The surface to be covered on this target, a PTS EIIA type-1 domain-containing protein from Lactiplantibacillus, is an exposed strand near the N-terminus, rich in basic side chains and flanked by hydrophobic patches. A 64-residue minibinder lays its own first strand alongside it.

Target sequence: MGLFRRHHQFKLKAPVMGMPVDLASVATNEQVRLAIKPTNAEVHSPIHGEVVALNTRAIKLQDLEGHTYWVRLTQALAHATTTLFDWQVRVGDSVSPMTLLGTFDITAVRQAQQAVLVTQTTLTAQAPQREVMTGMVMQS

Starting binder: PPGLLVEVVIVDGDFSDEEAEEVIAEILEDAREEYGDNLEYRYYYANVEDEDGPALVVDIYIQQ

Computed backbone of the complex, before any changes:
């Protein structure tokens, strides 16, 4: 017997190669879904959807269900240096996890100890917690 | 392409701690059946702006 209450689920792919970082260490007024310290300079789409906005510091994507996400750098560190994405897509383009969205200056990002974030603005967290249960972290 | 997958499960409702633990256990069992044991998770309570109500949110991290 499943839940009687309504539920919804979706999947996100990491937009960059790298190591995930503890989300509690990333301050923002947006809901952070994923934070990665990158190991290469390529950004791929975390979702199937469409490009709806972009600027030199971020790209906004909309999935097939209408949810929106930003892919950007850690905001506090981004103001300390000029870090620019070189986007290779434009507003209105269809994207998938195989789509290269663009590149960035990985040397500058790593030197500034920035992370690439995927954020979503449709939820307001009340009391976030992180817990590891019987599952194992494999291949660490 | 990168190999980390995040599955987000949002369950509408105002959960007691006991109810949340039961729901999370069911969600994780389903995730282990689908992805195996190589996973981590976090959870939190949220208000879903478009739904106008509280929810339990579970983020599951799967290294592929």
């Amino acid at each position: 017997m499943g839940l009687f209450r309504r539920h919804h689920q979706f999947k996100l792919k990491a937009p960059v190669m790298g190591m995930p970082v503890d989300l509690a260490s990333v301050a923002t007024n947006e809901q952070v879904r994923l934070a990665i310290k990158p190991t290469n300079a390529e950004v791929h789409s975390p979702i199937h959807g469409e490009v709806v906005a972009l600027n030199t510091r971020a790209i906004k994507l909309q999935d097939l269900e209408g949810h929106t996400y930003w892919v950007r750098l850690t905001q506090a560190l981004a103001h300390a240096t000029t870090t620019l994405f070189d986007w290779q897509v434009r507003v209105g383009d269809s994207v998938s996890p195989m789509t290269l969205l663009g590149t960035f200056d990985i040397t500058a990002v790593r030197q500034a100890q920035q992370a690439v974030l995927v954020t979503q603005t449709t939820l307001t967290a009340q009391a976030p917690q992180r817990e590891v249960m019987t599952g194992m972290v494999m291949q660490s | 392409p990168p190999g980390l997958l995040v599955e987000v499960v949002i369950v509408d409702g105002d959960f007691s701690d006991e109810e949340a633990e039961e729901v999370i256990a069911e969600i994780l069992e389903d995730a282990r059946e689908e992805y195996g044991d190589n996973l981590e998770y976090r959870y939190y309570y949220a208000n879903v702006e478009d739904e106008d109500g509280p929810a339990l949110v579970v983020d599951i991290y799967i290294q592929q």

Every structure and every effect on binding described here comes from computation, with no experiment behind it. Each trial mutates the parent sequence, meaning the best binder so far, so mutated residues always belong to the binder.

Trial 1. Val11 rests against target Leu3, Arg5 and His7, Tyr43 has no steady partner, and Asn47 grazes target Thr124. May I ask whether V11E, Y43W and N47H are bad news for predicted binding?

Result: Yes, the prediction is worse. In a different pose, Glu11 forms a salt bridge with target Arg6, while Trp43 and His47 meet target Met17 and Pro20. These contacts apparently cannot replace the original arrangement.

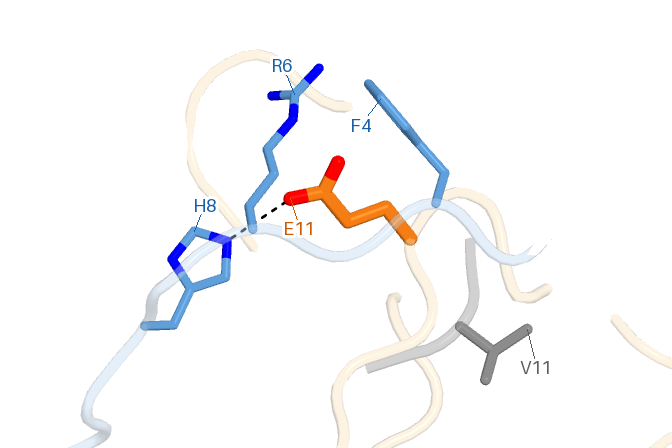
V11E near target Phe4, Arg6 and His8, with the old binder laid onto the new pose; the old side chain is gray, the new one orange and target residues blue. Here and below, any dashes link polar atoms that lie close in one sampled model; the description keeps to bonds found in a majority of the models.

Trial 2. Val8 pairs its backbone with target Phe10 and touches target Arg33, Tyr35 hydrogen-bonds to target Lys11, and Ala46 and Asn47 skim the surface. Is the V8S, Y35D, A46Q, N47K variant a stronger predicted binder?

Result: No, it is modelled to bind about as well, and the parent sequence stays. Ser8 pairs with target Leu12 and Asp35 forms a salt bridge with target Lys13, suggesting that the strand finds another register.

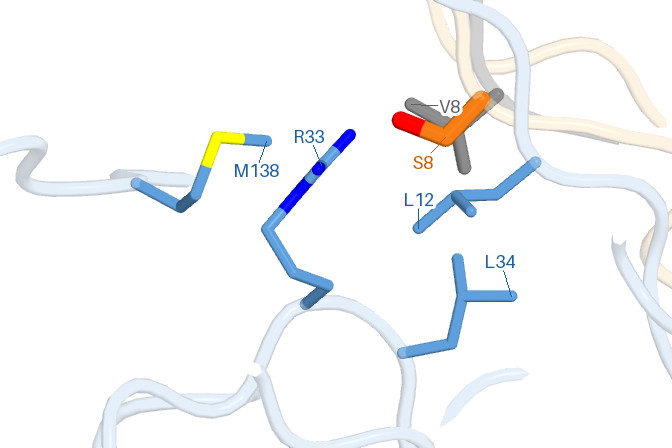
V8S near target Leu12, Arg33 and Leu34, with the old binder laid onto the new pose.

Trial 3. Tyr44, on the binder's second strand, hydrogen-bonds to target Gln31 and Arg33. Will the modelled target be bound less tightly after Y44S?

Result: Yes, far less tightly by prediction, and no reliable pose emerges. Serine keeps a hydroxyl but probably lacks the ring's reach and bulk.

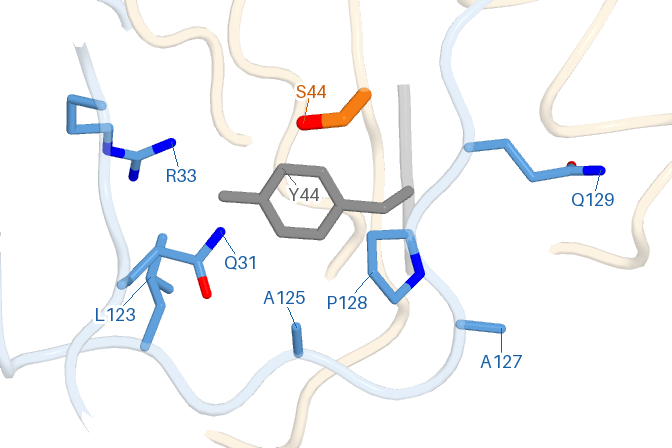
Y44S laid onto the earlier pose, near target Gln31, Arg33 and Leu123.

Trial 4. Helix residue Val23 touches target Leu3, third-strand Tyr61 touches target Leu34, and Glu40 has no lasting contact. If the binder carried V23A, E40K and Y61H, would predicted binding get stronger?

Result: No, it is expected to weaken greatly, with no dependable pose. Shrinking two packing side chains may be responsible, though the charge reversal could contribute.

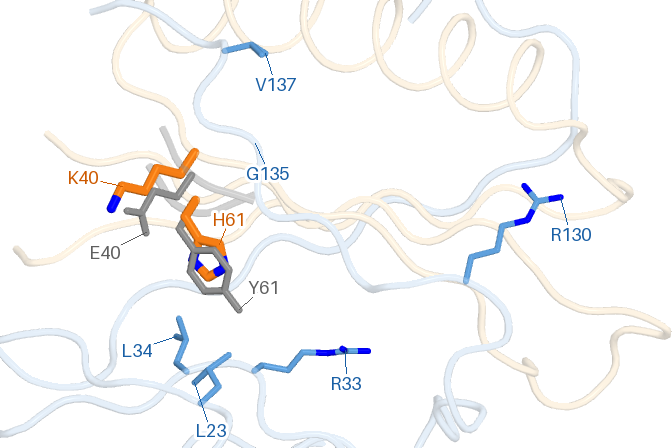
Y61H and E40K with target Leu23, Arg33, Leu34 and Arg130.

Trial 5. Loop residue Ala46 just brushes target Ala125. Is A46L bad news for predicted binding?

Result: Yes, computed binding weakens. Leu46 finds no steady partner, the pose shifts, and binder Leu4 loses its backbone hydrogen bond to target Ala14. The added bulk seems to disturb strand pairing from a distance.

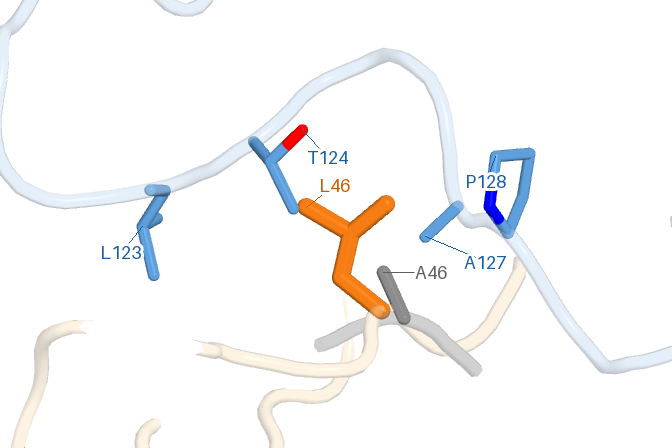
A46L near target Leu123, Thr124 and Ala127, with the old binder laid onto the new pose.

Trial 6. Leu4 and Ile10 pair through their backbones with target Ala14 and His8, and Ala46 lies by target Ala125. Is the L4N, I10T, A46S variant predicted to bind more strongly?

Result: No, it is a far weaker predicted binder and cannot be placed with confidence. Backbone bonds need no particular side chain, but more polar residues may destabilize the strand that presents them.

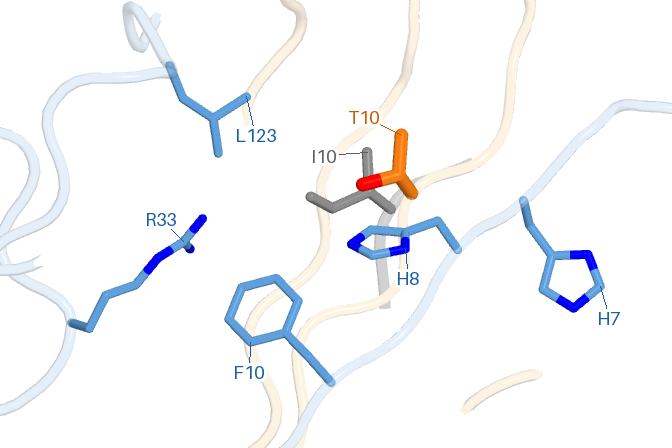
I10T laid onto the earlier pose, near target His7, His8 and Phe10.

Trial 7. Ile10, Phe15 and Val23 meet target His8, Arg5 and Leu3 respectively, while Arg42 hydrogen-bonds to the backbone of target Val32. Should we expect a looser hold after I10L, F15E, V23L and R42Q?

Result: Yes, the predicted hold is looser. The pose is uncertain, so contacts cannot tell us which mutation matters.

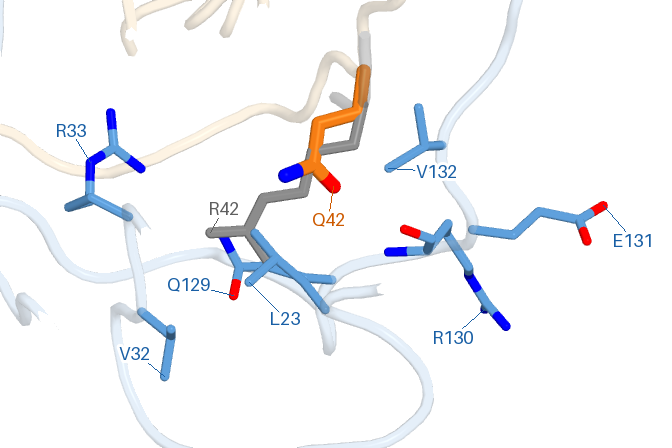
R42Q with target Leu23, Val32 and Arg33.

Trial 8. Phe15, in the loop after the binder's first strand, leans on target Arg5. With F15L alone, would modelled binding get stronger?

Result: No, it is predicted to weaken instead. Leu15 meets target His7 in a different pose. A flat aromatic face may suit the arginine better than a branched chain does.

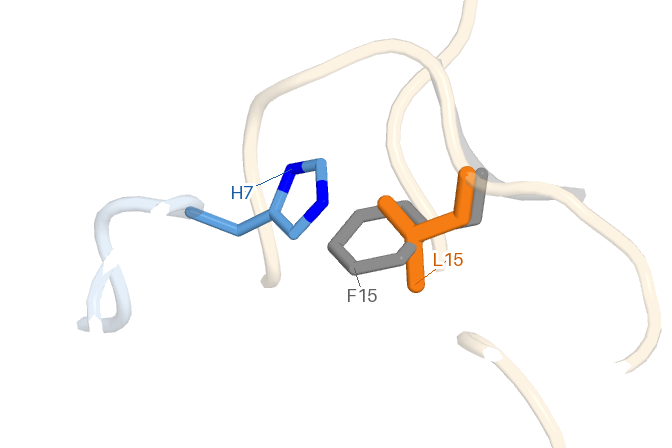
F15L near target His7, with the old binder laid onto the new pose.

Trial 9. First-strand Leu5 lies against target Lys11 and Lys13. May I ask whether L5M is bad news for computed binding?

Result: No, the prediction is good news, and L5M enters the parent sequence. Met5 keeps the contact with target Lys11, and binder Val6 gains packing against target Leu12. Flexible, unbranched methionine perhaps lets the strands settle together.

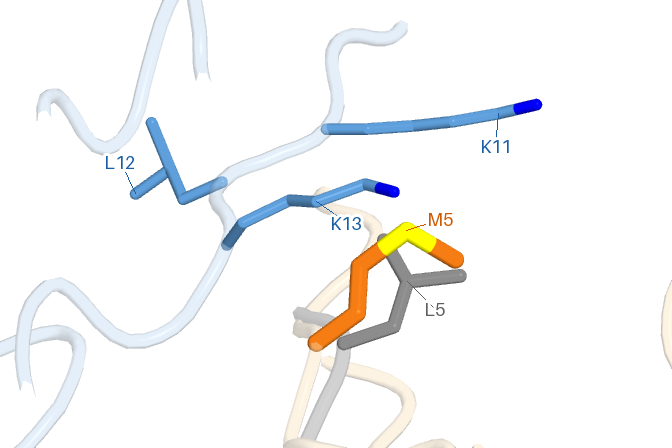
L5M with target Lys11, Leu12 and Lys13.

Trial 10. Glu7 hydrogen-bonds to target Gln9 and touches target Lys11, Asp30 grazes target Met1, and Tyr44 hydrogen-bonds to target Gln31 and Arg33. Is the E7L, D30S, Y44F variant a stronger predicted binder?

Result: Yes, it is modelled as stronger, and all three mutations carry forward. In a shifted pose, Leu7 touches target Gln9, Phe44 nestles against target Gln31 and Leu123, and binder Tyr45 gains a backbone bond to target Gln126. Set beside Y44S, this suggests that the ring matters more than the hydroxyl.

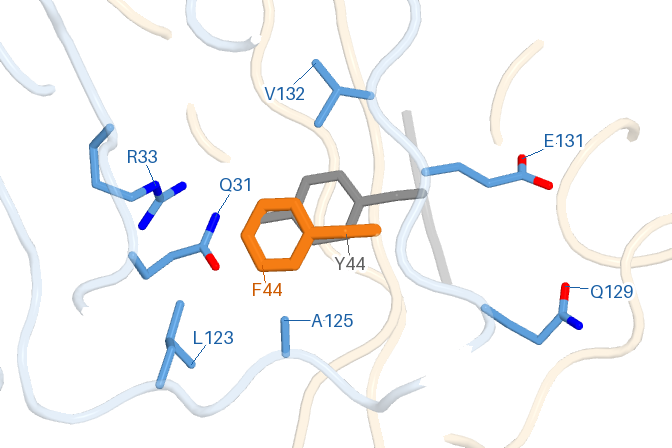
Y44F with target Gln31, Arg33 and Leu123.

Trial 11. Ser30, in the binder's helix, scarcely reaches target Met1. Will the modelled target be bound less tightly after the reversal S30D?

Result: No, about equally tightly by prediction, and Ser30 stays. Asp30 has no steady contact, so this position probably contributes little to the preceding gain.

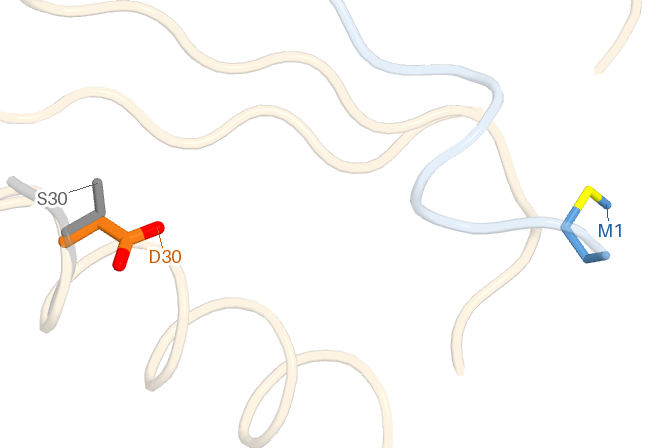
S30D with target Met1.

Trial 12. Val6, Tyr45 and Glu49 make backbone bonds to target Leu12, Gln126 and Thr122, and Pro1 makes only glancing contacts. If the binder carried P1Q, V6Q, Y45H and E49H, would predicted binding strengthen?

Result: No, it is expected to weaken sharply, leaving no trustworthy pose. One suspect is polar glutamine replacing a valine that sits against target Leu34, but that mutation is not isolated.

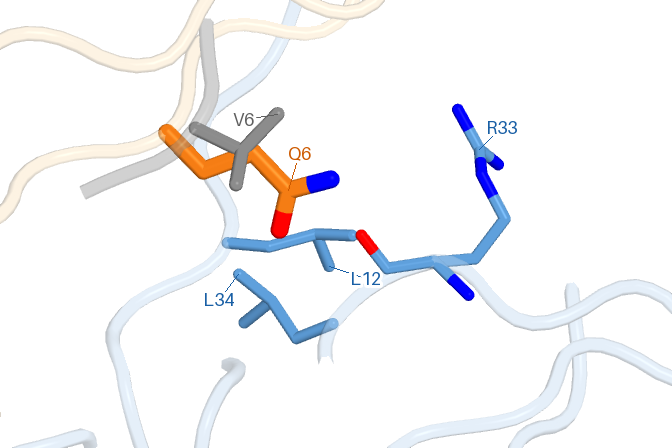
V6Q laid onto the earlier pose, near target Leu12, Arg33 and Leu34.

Trial 13. Tyr41 brushes target Met133, Asn47 and Glu49 make backbone bonds to target Thr124 and Thr122, and Asp59 forms a salt bridge with target Arg33. Are Y41N, N47L, E49N and D59Q bad news for modelled binding?

Result: Yes, predicted binding is far worse, and the pose is unresolved. Neutral glutamine cannot keep the salt bridge, and the loop mutations may add to the cost.

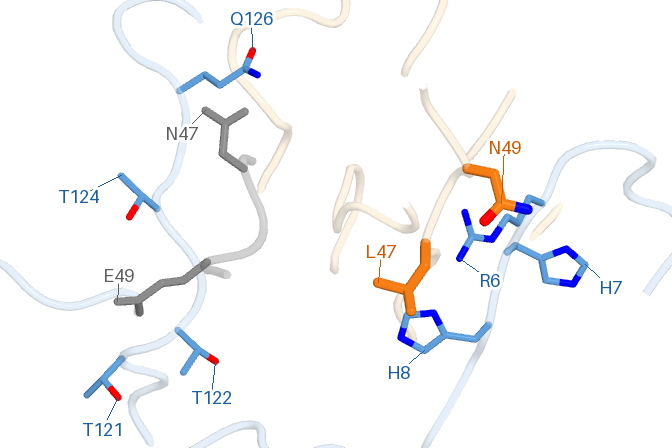
N47L and E49N laid onto the earlier pose, near target Thr122, Thr124 and Gln126.

Trial 14. Leu7 rests on target Gln9. Is the L7E variant expected to be a stronger binder?

Result: No, it is predicted to bind about as well, and Leu7 stays. Glu7 hydrogen-bonds to target Gln9 and forms a salt bridge with target Lys11, gains perhaps offset by the cost of shedding water.

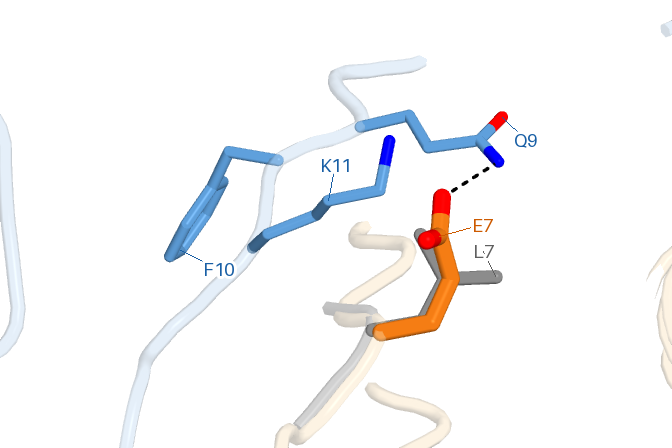
L7E with target Gln9, Phe10 and Lys11.

Trial 15. Helix residue Glu19 lightly touches target Arg5. Will the predicted grip loosen after E19Y?

Result: No, the computed grip is about equal, and the mutation is left behind. Tyr19 finds no lasting partner, which fits a position at the interface's margin.

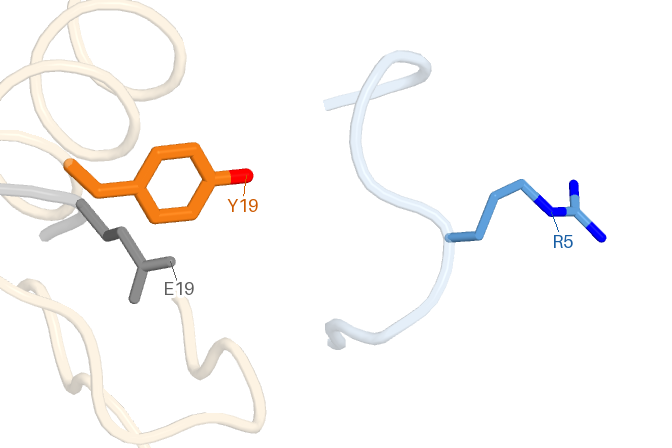
E19Y with target Arg5.

Trial 16. Loop residue Asp52 has no consistent contact with the target. With D52E, would modelled binding get stronger?

Result: No, it is expected to stay about the same, and Asp52 remains. Glu52 is also unengaged, so lengthening the acid presumably matters little.

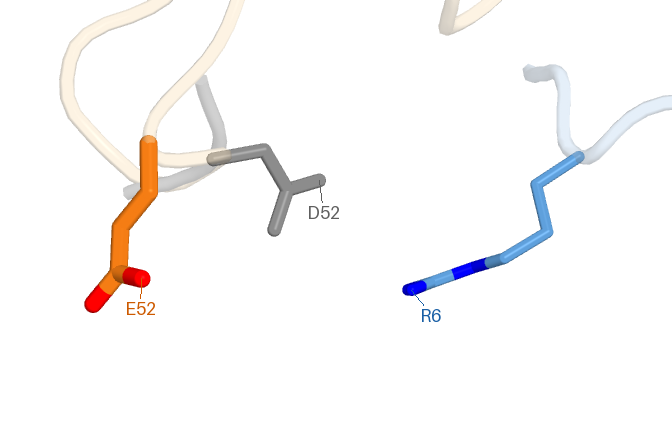
D52E with target Arg6.

Trial 17. Leu7 touches target Gln9, Phe44 touches target Gln31 and Leu123, and Glu51 has no steady partner. Arg42 contacts target Leu23 and Val32, close to positively charged target Arg33. May I ask whether L7E, R42M, F44Y and E51D are bad news for predicted binding?

Result: No, computed binding improves, and all four join the parent sequence. The pose shifts: Met42 meets target Met133, Glu7 lies against target Lys11, Tyr44 keeps only faint contacts, and binder Glu26 gains a salt bridge to target Arg5. Relief of repulsion between the arginines is plausible, though R42M is not tested alone.

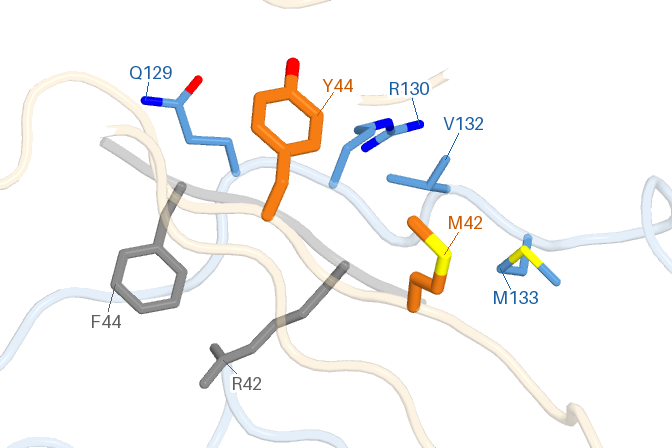
R42M and F44Y near target Gln129, Val132 and Met133, with the old binder laid onto the new pose.

Trial 18. Loop residue Val48 skims target Gln126. Is the V48I variant a stronger predicted binder?

Result: No, it is modelled to bind about as well, and Val48 stays. Ile48 reaches target Ala127, apparently too modest a contact to matter.

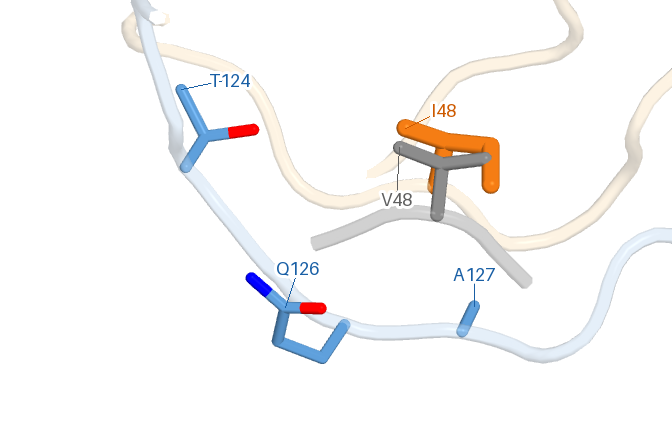
V48I with target Thr124, Gln126 and Ala127.

Trial 19. Ile27 sits against target Leu3 and Tyr43 against target Leu23, while Tyr45 grazes the patch around target Arg33. Will the modelled target be bound less tightly after I27M, Y43K and Y45R?

Result: Yes, far less tightly by prediction. Met27 meets target Met1, Lys43 meets target Gln129 and Glu131, and binder Glu26 loses its salt bridge. Arg45 hydrogen-bonds to target Gln31 but lies near target Arg33, so repulsion and lost aromatic packing may both contribute.

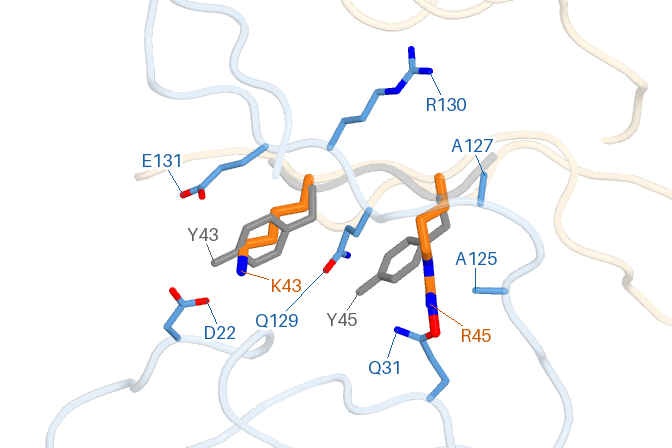
Y45R and Y43K with target Gln31, Gln129 and Glu131.

The best design overall comes from trial 17 and is predicted to bind far better than the start, from which it differs by L5M, D30S, R42M and E51D.

Final binder: PPGLMVEVVIVDGDFSDEEAEEVIAEILESAREEYGDNLEYMYYYANVEDDDGPALVVDIYIQQ

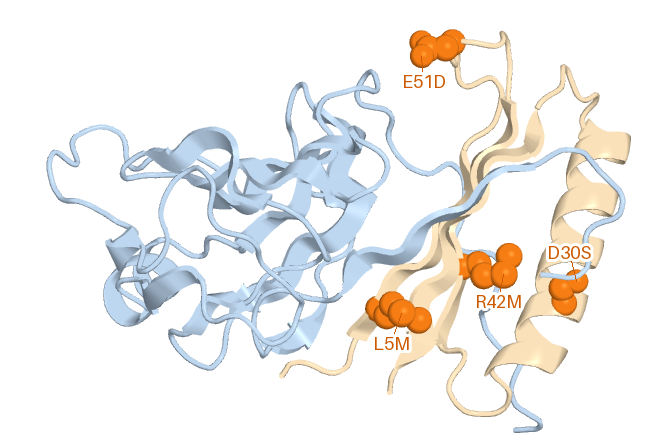
The final complex, with the target pale blue, the binder pale orange and side chains that differ from the start as orange spheres.

What, then, does this target want? The predictions favor a binder strand whose positions 4, 6, 8, 10 and 12 pair with the backbone of target Ala14, Leu12, Phe10, His8 and Arg6. They favor mostly hydrophobic side chains along it, including methionine at 5, with Asp12 meeting target Arg6; position 7 accepts leucine or glutamate.

Around that strand, the preferred binder sets the acids Glu26 and Asp59 against target Arg5 and Arg33, and lays Ile27, Met42, Tyr43 and Tyr61 over target Leu3, Met133, Leu23 and Leu34. Single mutations argue for keeping rings at binder positions 15 and 44 and avoiding leucine at 46, while those tried at 19, 30, 48 and 52 change little. Less certainly, since the evidence comes from combined mutations, the predictions disfavor polar replacements at binder positions 4, 6 and 10, and positive charge near target Arg33.